Shaping a minibinder against a nucleotidyltransferase domain

The binder covers a mostly helical surface of a nucleotidyltransferase domain-containing protein from the Bacteria candidate phyla. One target helix offers hydrophobic side chains beside an arginine, with an acidic patch nearby. Another presents aromatic residues and leucines before running into a loop. The binder, 86 residues long, lays three helices across this surface.

Target sequence: MELSRLEERLAQYAQEHKLTALYLFGSAAQGTLTPVSDLDIAVLLPEDVPPNEYFDRRLQMTLDLMQLLHTDEIDLVILNHAPPLLKHQVVTKGKLLYCRDGSALKRFELRAFAEYLDFKPILDMQFEYLKNRLKEGTFGVRPRYRAGAPEEA

Starting binder: MDEKRRIALAKKQFARSAARDVQLLFENKRYAELGEEALEQGYSPAEIFEEFMEAFADFDPQFVDFSFEDFEDEAEDFIDDFLDNQ

In silico complex, binder last:
């Protein structure tokens, strides 16, 4: 399916489901999409949607988009509760395909930028922490996957 | 859709979310270089992934209580692809 037709279908889906906004991000937004790439889609739900609905809505929209676009390689994100780094990436590097409420989108984007600025000192601090752990040889000393294979003598 | 397929899709969504959060750290050049250095020292992608998640567990609730055992293969494959394609 051509990218332009995919974008049209996504915009129509967003309109029909009254999403506040919809972006493409990742490789599709950068023009580097390959046949094996996931299609990275980010949606902003209306502000009156309760957060306890976000999980079920993400699952349902993913299923809808898999059918709409004839692919199982859909990665959908709910921007309303996304981490600061993800929101920043979508806002600065994503491609906006649909917006129903420009004021709500602007408020979201300004908040995402402010949250990213508040998060940068944490990025600096945790980088030094991880760097020191690598030097000390303590990288990877966490509990690993357990398959339930007890030692039987 | 039966319950087994719904559960499998939900688990795949969680693994993708965790892998993406680490991928976003790798968008920062110094974090990407740190991950590459760890690979060169012999750490596995899973070990690197877990370290980055644990470092941010107090600052991103999506990293808290993530069960790596349930999603290790998908997250590891994602990190391998990212690190190989830098």
């Amino acid at each position: 399916m051509e990218l332009s037709r995919l974008e049209e279908r996504l915009a129509q889906y967003a309109q029909e489901h009254k999403l506040t906004a919809l972006y493409l991000f990742g490789s599709a937004a950068q023009g580097t999409l390959t046949p094996v790439s996931d299609l990275d889609i980010a949606v902003l739900l209306p502000e009156d949607v309760p957060p306890n609905e976000y999980f079920d809505r993400r699952l349902q929209m993913t299923l809808d988009l898999m059918q709409l676009l004839h692919t199982d390689e859909i990665d959908l994100v709910i921007l309303n509760h996304a981490p600061p780094l993800l929101k920043h990436q979508v806002v600065t590097k994503g491609k906006l395909l649909y917006c129903r409420d420009g004021s709500a989108l602007k408020r979201f984007e300004l908040r995402a930028f402010a949250e990213y600025l508040d998060f940068k000192p944490i990025l600096d601090m945790q980088f030094e922490y991880l760097k020191n752990r690598l030097k000390e040889g303590t990288f990877g000393v966490r509990p690993r996957y357990r398959a339930g294979a007890p030692e039987e003598a | 859709m039966d319950e087994k397929r719904r559960i499998a899709l939900a688990k795949k969504q969680f693994a993708r979310s965790a892998a993406r959060d680490v991928q976003l750290l790798f968008e920062n050049k110094r974090y990407a270089e740190l991950g590459e250095e760890a690979l060169e020292q012999g750490y596995s992608p899973a070990e690197i992934f877990e370290e980055f998640m644990e470092a941010f567990a107090d600052f991103d609730p999506q990293f808290v209580d993530f069960s790596f055992e349930d999603f290790e293969d998908e997250a590891e494959d994602f990190i391998d692809d990212f690190l190989d394609n830098q």

Every structure and every effect on binding described here comes from computational prediction, not from measurement. Each trial makes substitutions in the binder and is compared with the parent, the best design up to that point.

1. What does S17D+Y31G do to the starting design? It is computed to be favorable, and both substitutions are carried forward. In binder helix 1, Asp17 turns serine's hydrogen bond with target Arg58 into a salt bridge, though it lies near the like-charged target Asp75. In helix 2, Gly31 gives up tyrosine's contacts with target Leu123 and Leu130 and only grazes Phe127. Binder Leu25, Asn28 and Phe56 now pack against that phenylalanine. Charge pairing or repacking could explain the gain.

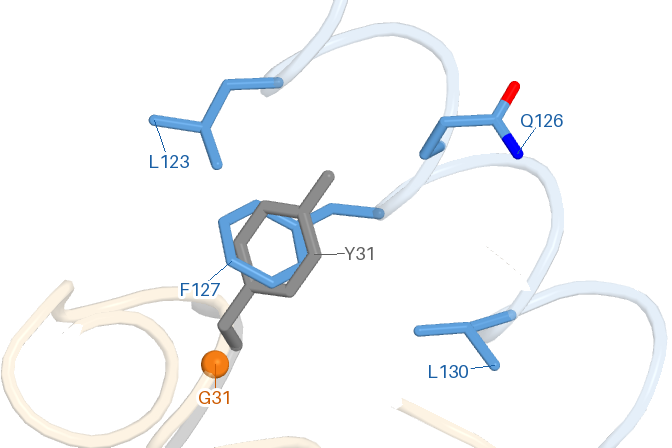
Y31G, with the old side chain in gray, the new residue in orange, and target Leu123, Gln126, Phe127 and Leu130 in blue. Throughout, dashed lines are the polar contacts of just the one model drawn; the description keeps to bonds found in a majority of the models.

2. How does A10Q+E27V, in helix 1, fare? The result is a predicted loss, so the parent stays. Gln10 keeps alanine's contact with target Phe55 and also reaches Leu59. Val27, however, cannot make glutamate's hydrogen bond to target Gln89, which may cost more than the extra packing returns.

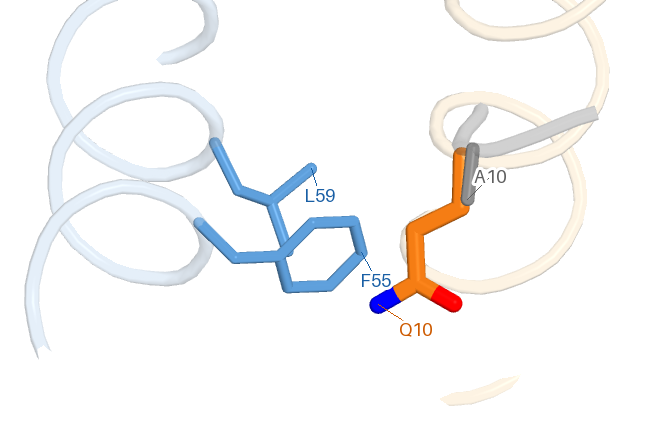
A10Q beside target Phe55 and Leu59.

3. What follows from L25V+Y43R? A large predicted loss. Val25 still meets target Phe127. In the loop after helix 2, Arg43 retains tyrosine's packing and backbone hydrogen bond with target Phe139 but no longer reaches Leu134. An aromatic ring may cover this hydrophobic pair better than a charged chain, though the shorter valine could share the blame.

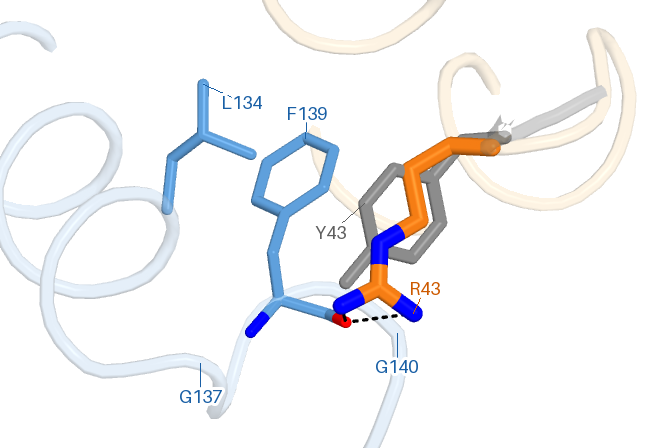
Y43R with target Leu134, Gly137, Phe139 and Gly140.

4. Where does Q13M+R30F lead? The pair is computed to be unfavorable. In helix 1, Met13 trades glutamine's hydrogen bond to target Thr62 for packing on Phe55 and Leu59, while still touching Arg58. In helix 2, Phe30 stays against target Phe127 but loses arginine's salt bridge to Asp124. Each removes a polar interaction, and this trial cannot separate them.

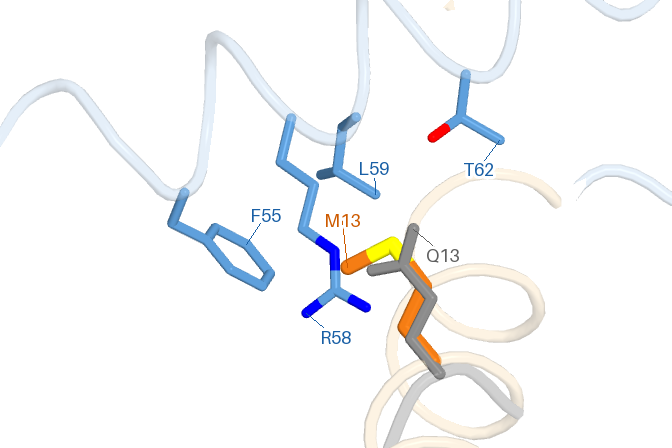
Q13M among target Phe55, Arg58, Leu59 and Thr62.

5. What about L24F+D58N? This is computed to be strongly unfavorable. Phe24, in helix 1, keeps leucine's contacts with target Leu85, Leu86 and Gln89 and adds target Phe25. Binder Asn58, in a loop, just brushes target Gln126, where aspartate had no steady partner. Hydrogen bonds to target Gln89 and Gln126 disappear elsewhere, so the bulkier ring may be shifting the binder.

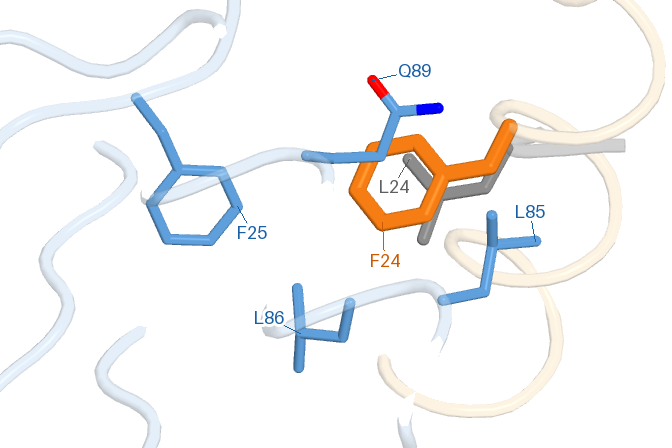
L24F with target Phe25, Leu85, Leu86 and Gln89.

6. How does helix 1 respond to A10L+R16Q? The prediction is essentially unchanged, and the parent is kept. Leu10 packs on target Phe55 as alanine did. Gln16 loses arginine's salt bridges to target Asp38 and Glu73, but hydrogen-bonds to Asp38 and keeps both the bond to the Ile74 backbone and the packing on Asp75. Hydrogen bonding may thus be able to stand in for charge here.

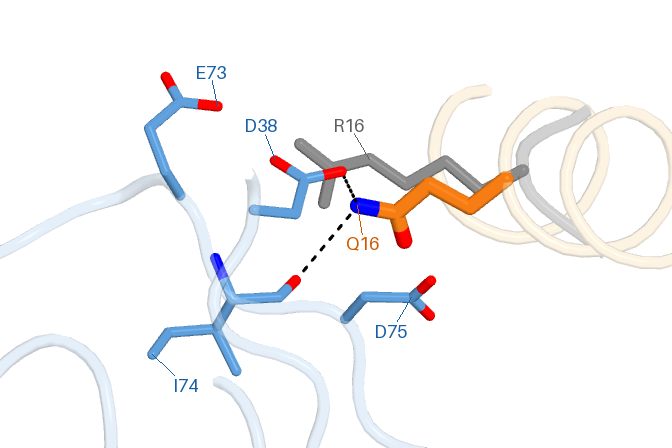
R16Q facing target Asp38, Glu73, Ile74 and Asp75.

7. What happens with L9F+A38P? There is a large predicted loss, and the model cannot place the binder reliably. In the parent, Leu9 rests on target Leu59, Thr62 and Leu63, and binder Ala38 on target Leu134 and Phe139. Phenylalanine might crowd the first site, and proline, lacking a backbone NH, might break helix 2.

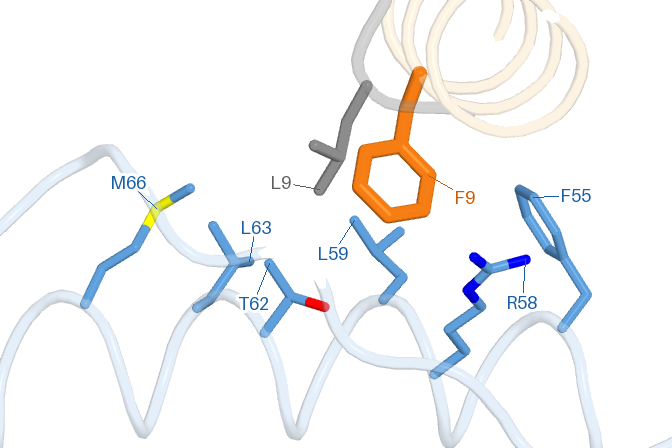
L9F near target Phe55, Arg58, Leu59, Thr62, Leu63 and Met66.

8. How does Q13M+V22L compare with the parent? It brings a predicted gain and becomes the new parent. Met13 again exchanges the hydrogen bond to target Thr62 for packing on Phe55 and Leu59, a good match for its flexible, nonpolar chain. Binder position 22 has no steady target contact before or after, though leucine could steady helix 1. Since Q13M appears in both trials, the contrast with trial 4 points to its partner substitutions.

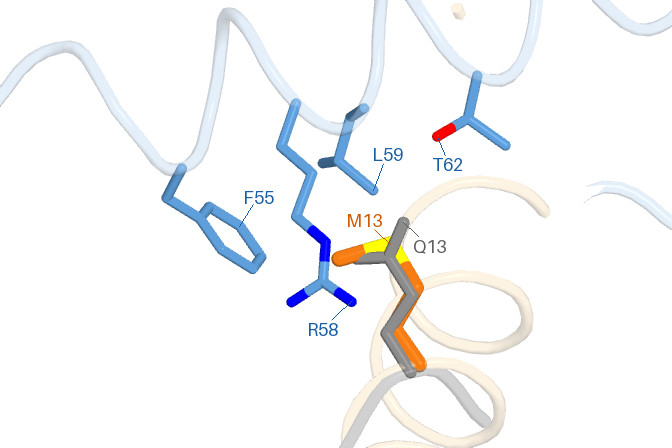
Q13M with target Phe55, Arg58, Leu59 and Thr62.

9. What comes of A38M+Q41R in helix 2? It is computed to be unfavorable. Met38 touches target Leu134 and Phe139, as alanine did, and Arg41 adds a backbone hydrogen bond to glutamine's packing on Leu134. Binder Phe56 loses target Phe119, perhaps because the larger residues displace the binder, but the local contacts do not explain the result.

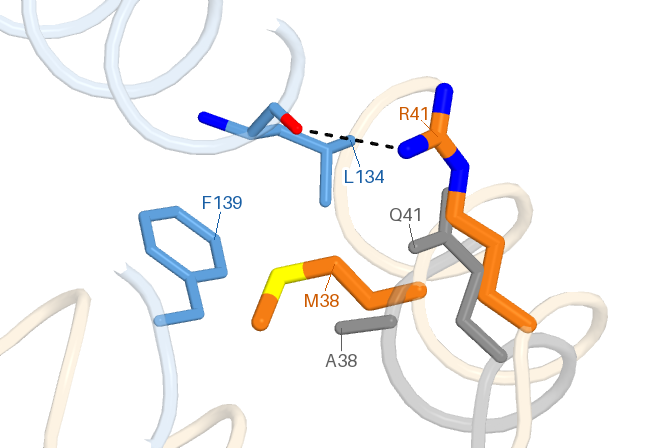
A38M+Q41R beside target Leu134 and Phe139.

10. And R30F+Q41R, in the same helix? The predicted loss is large. In this parent, Arg30 forms a salt bridge with target Glu128 and a hydrogen bond to the Asp124 backbone. Phe30 makes neither, merely packing on Asp124 and Phe127, while Arg41 stays on target Leu134. Both pairs containing R30F have lost ground, suggesting that this acidic spot suits arginine.

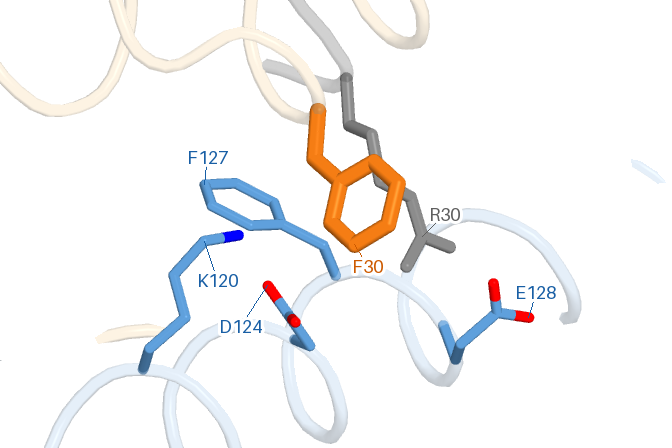
R30F with target Lys120, Asp124, Phe127 and Glu128.

11. What is the effect of M1I+L24I? It is computed to be neutral, leaving the parent in place. At the binder's N-terminus, Ile1 takes over methionine's contact with target Leu63. Ile24 meets target Leu85, Leu86 and Gln89 just as leucine does. Both sites seem to accept another aliphatic residue of similar size.

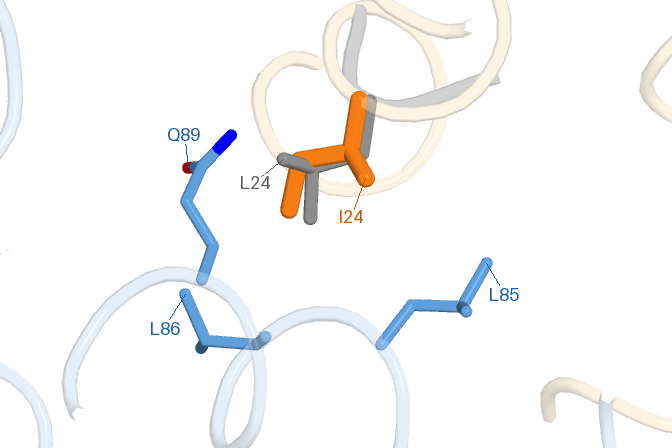
L24I against target Leu85, Leu86 and Gln89.

12. How does the design take F14E+F59E? There is no appreciable predicted change, and the parent stays. Glu14, in helix 1, gives up the contact with target Phe55. Binder Glu59, in the loop after helix 3, still packs on target Phe119 and Ile122 but loses Gln126. These two aromatic rings appear to contribute little.

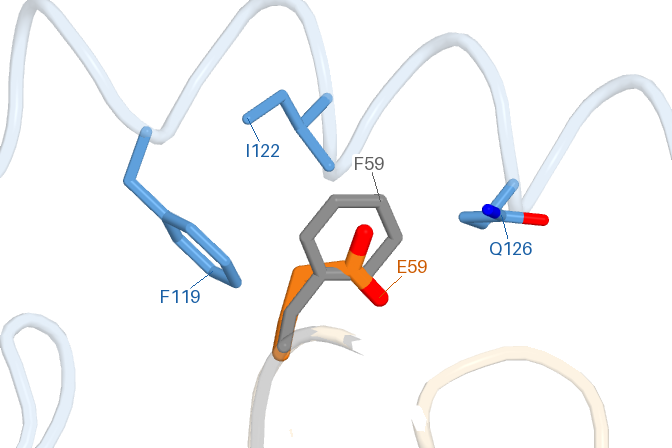
F59E with target Phe119, Ile122 and Gln126.

13. What does L34R+E51D bring? It is computed to be strongly unfavorable, with no dependable binding arrangement. The parent's Leu34, in helix 2, packs on target Phe127, Leu130 and Lys131, an awkward place for a positive charge. Its Glu51, in helix 3, pairs with target Arg133 and Arg142, which the shorter aspartate may struggle to reach. Either could be responsible.

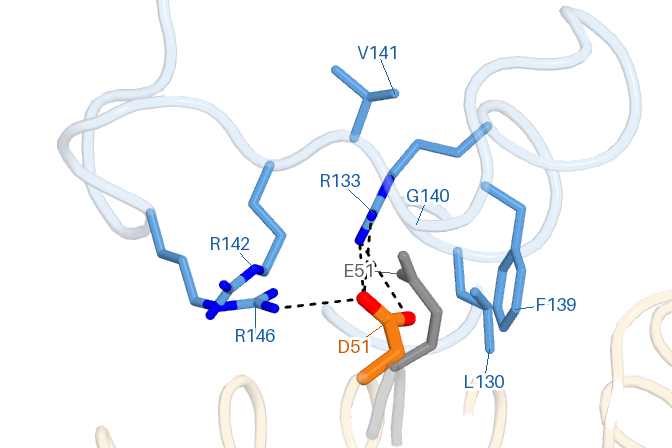
E51D near target Leu130, Arg133, Phe139, Gly140 and Arg142.

14. Where does R16N+E51V leave the design? At a predicted loss. Asn16 keeps only the packing on target Asp75, without the polar bonds that arginine or glutamine makes. Val51 still touches target Phe139 but forfeits both salt bridges and the hydrogen bond to the Gly140 backbone. Two polar networks go at once, and both may matter.

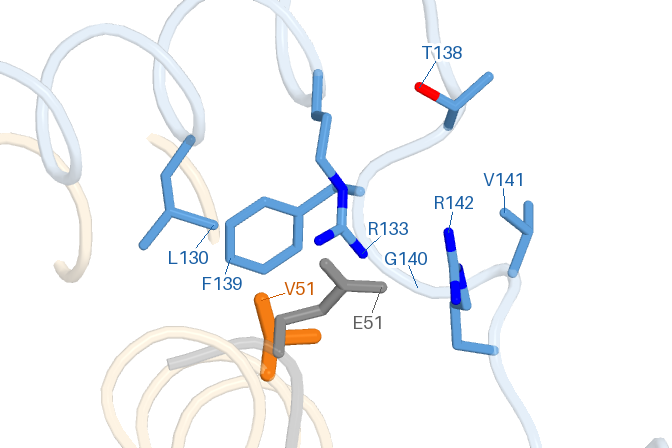
E51V with target Arg133, Phe139, Gly140 and Arg142.

15. What about F26L+E51V? This gives a large predicted loss. Position 26, in helix 1, makes no lasting target contact with either residue. Val51 packs on target Leu130 and Phe139, again leaving Arg133 and Arg142 without their glutamate. That is a plausible cause, although removing Phe26 could also weaken the binder's own fold.

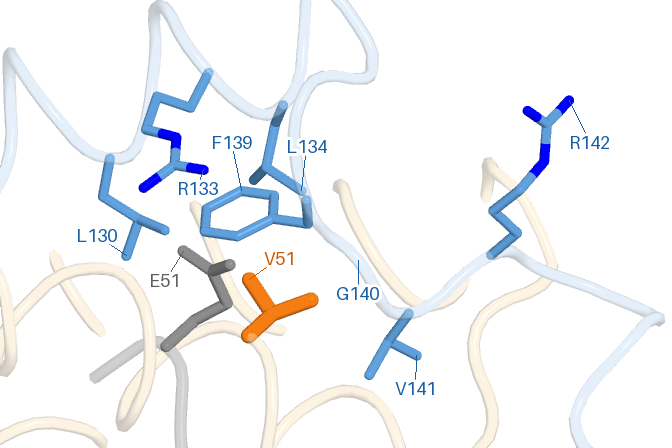
E51V among target Leu130, Arg133, Phe139, Gly140 and Arg142.

16. How does L9T+F52W turn out? It is computed to be markedly unfavorable. Thr9 keeps leucine's partners, target Leu59, Thr62 and Leu63, and Trp52 in helix 3 keeps phenylalanine's, target Phe127 and Leu130. These contacts do not account for the outcome. Threonine may fill its site poorly, or tryptophan may overfill its own.

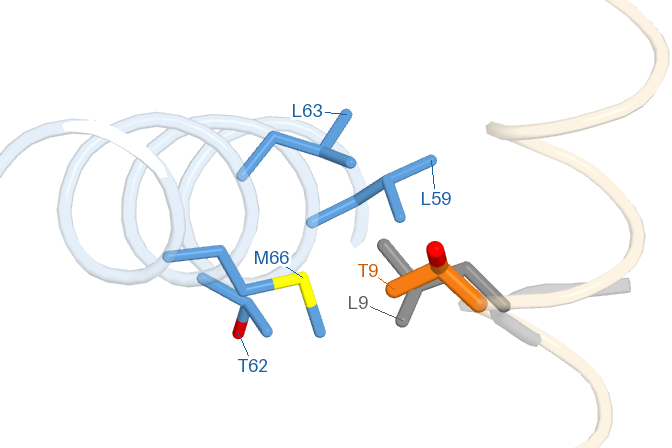
L9T beside target Leu59, Thr62, Leu63 and Met66.

17. What results from A38M+F56A? A large predicted loss. In helix 3, binder Phe56 spans target Phe119, Leu123, Gln126 and Phe127, whereas alanine hardly reaches the first two. Met38 loses target Phe139 and only skims Leu134, and binder Glu51 parts from target Arg133. Removing the ring probably leaves a hydrophobic gap, though methionine may add to the damage.

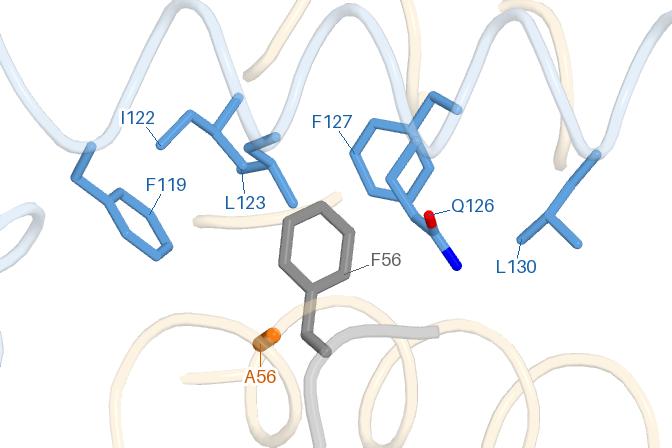
F56A with target Phe119, Ile122, Leu123, Gln126, Phe127 and Leu130.

18. What does N28D+Q41M do? It is computed to be about even with the parent, which is retained. Asp28, in the loop after helix 1, packs on target Phe127 like asparagine, and Met41 packs on target Leu134 like glutamine. Neither contact seems to need the amide group.

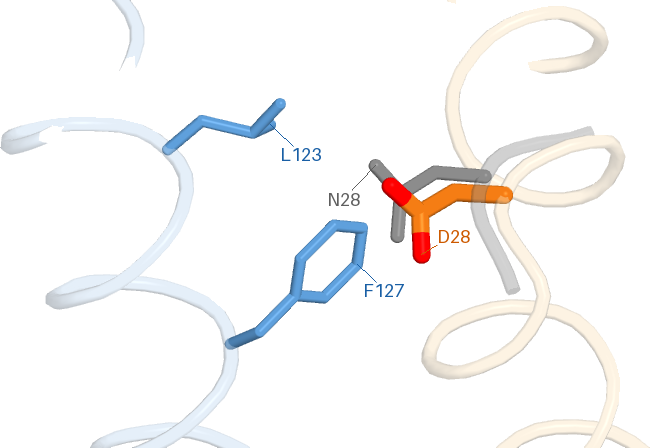
N28D next to target Leu123 and Phe127.

19. How does R16F+F56Y fare? The predicted loss is large. Phe16 lies against target Asp38 and Asp75 without any salt bridge or hydrogen bond. Of phenylalanine's four target partners, Tyr56 keeps only Phe119. A nonpolar ring among acids and a hydroxyl in a hydrophobic site could both be mismatches.

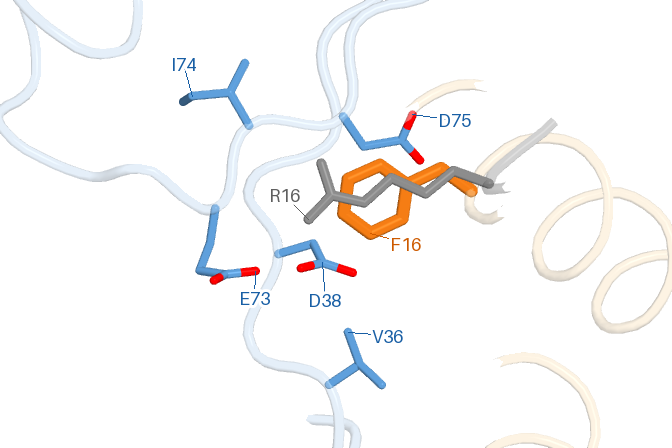
R16F facing target Val36, Asp38, Glu73, Ile74 and Asp75.

The best design overall is the one from trial 8, carrying Q13M+S17D+V22L+Y31G. It shows a large predicted gain over the start, and its interface is modelled with confidence.

Final binder: MDEKRRIALAKKMFARDAARDLQLLFENKRGAELGEEALEQGYSPAEIFEEFMEAFADFDPQFVDFSFEDFEDEAEDFIDDFLDNQ

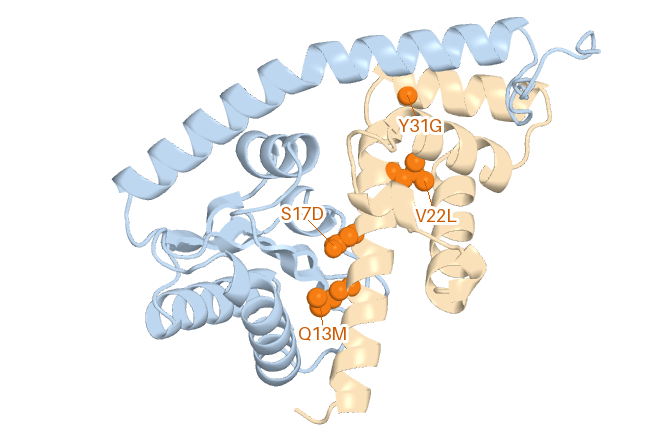
The final complex, with the target in pale blue, the binder in pale orange and the side chains that differ from the start as orange spheres.

So what does this target want? Because substitutions came in pairs, preferences at single positions remain inferences. Along binder helix 1, the predictions favor Leu9 and Met13 on the hydrophobic stretch from target Phe55 to Leu63, and leucine or isoleucine at 24 against target Leu85 and Leu86. They also favor matched polar groups: binder Asp17 for target Arg58, arginine or glutamine at 16 for the acidic patch, and Glu27 for target Gln89.

Across the rest of the interface, they favor binder Leu34, Phe52 and Phe56 around target Phe127, with glycine at 31 leaving room, and binder Ala38 and Tyr43 over target Leu134 and Phe139. Binder Arg30 serves target Asp124 and Glu128, while binder Glu51 serves target Arg133 and Arg142. Binder positions 1, 14, 28 and 59 look tolerant, and 10 and 41 accept leucine and methionine respectively. The predictions argue against extra bulk at 9, 24, 38 or 52, against alanine or tyrosine at 56, and against nonpolar replacements at 16, 27, 30 or 51.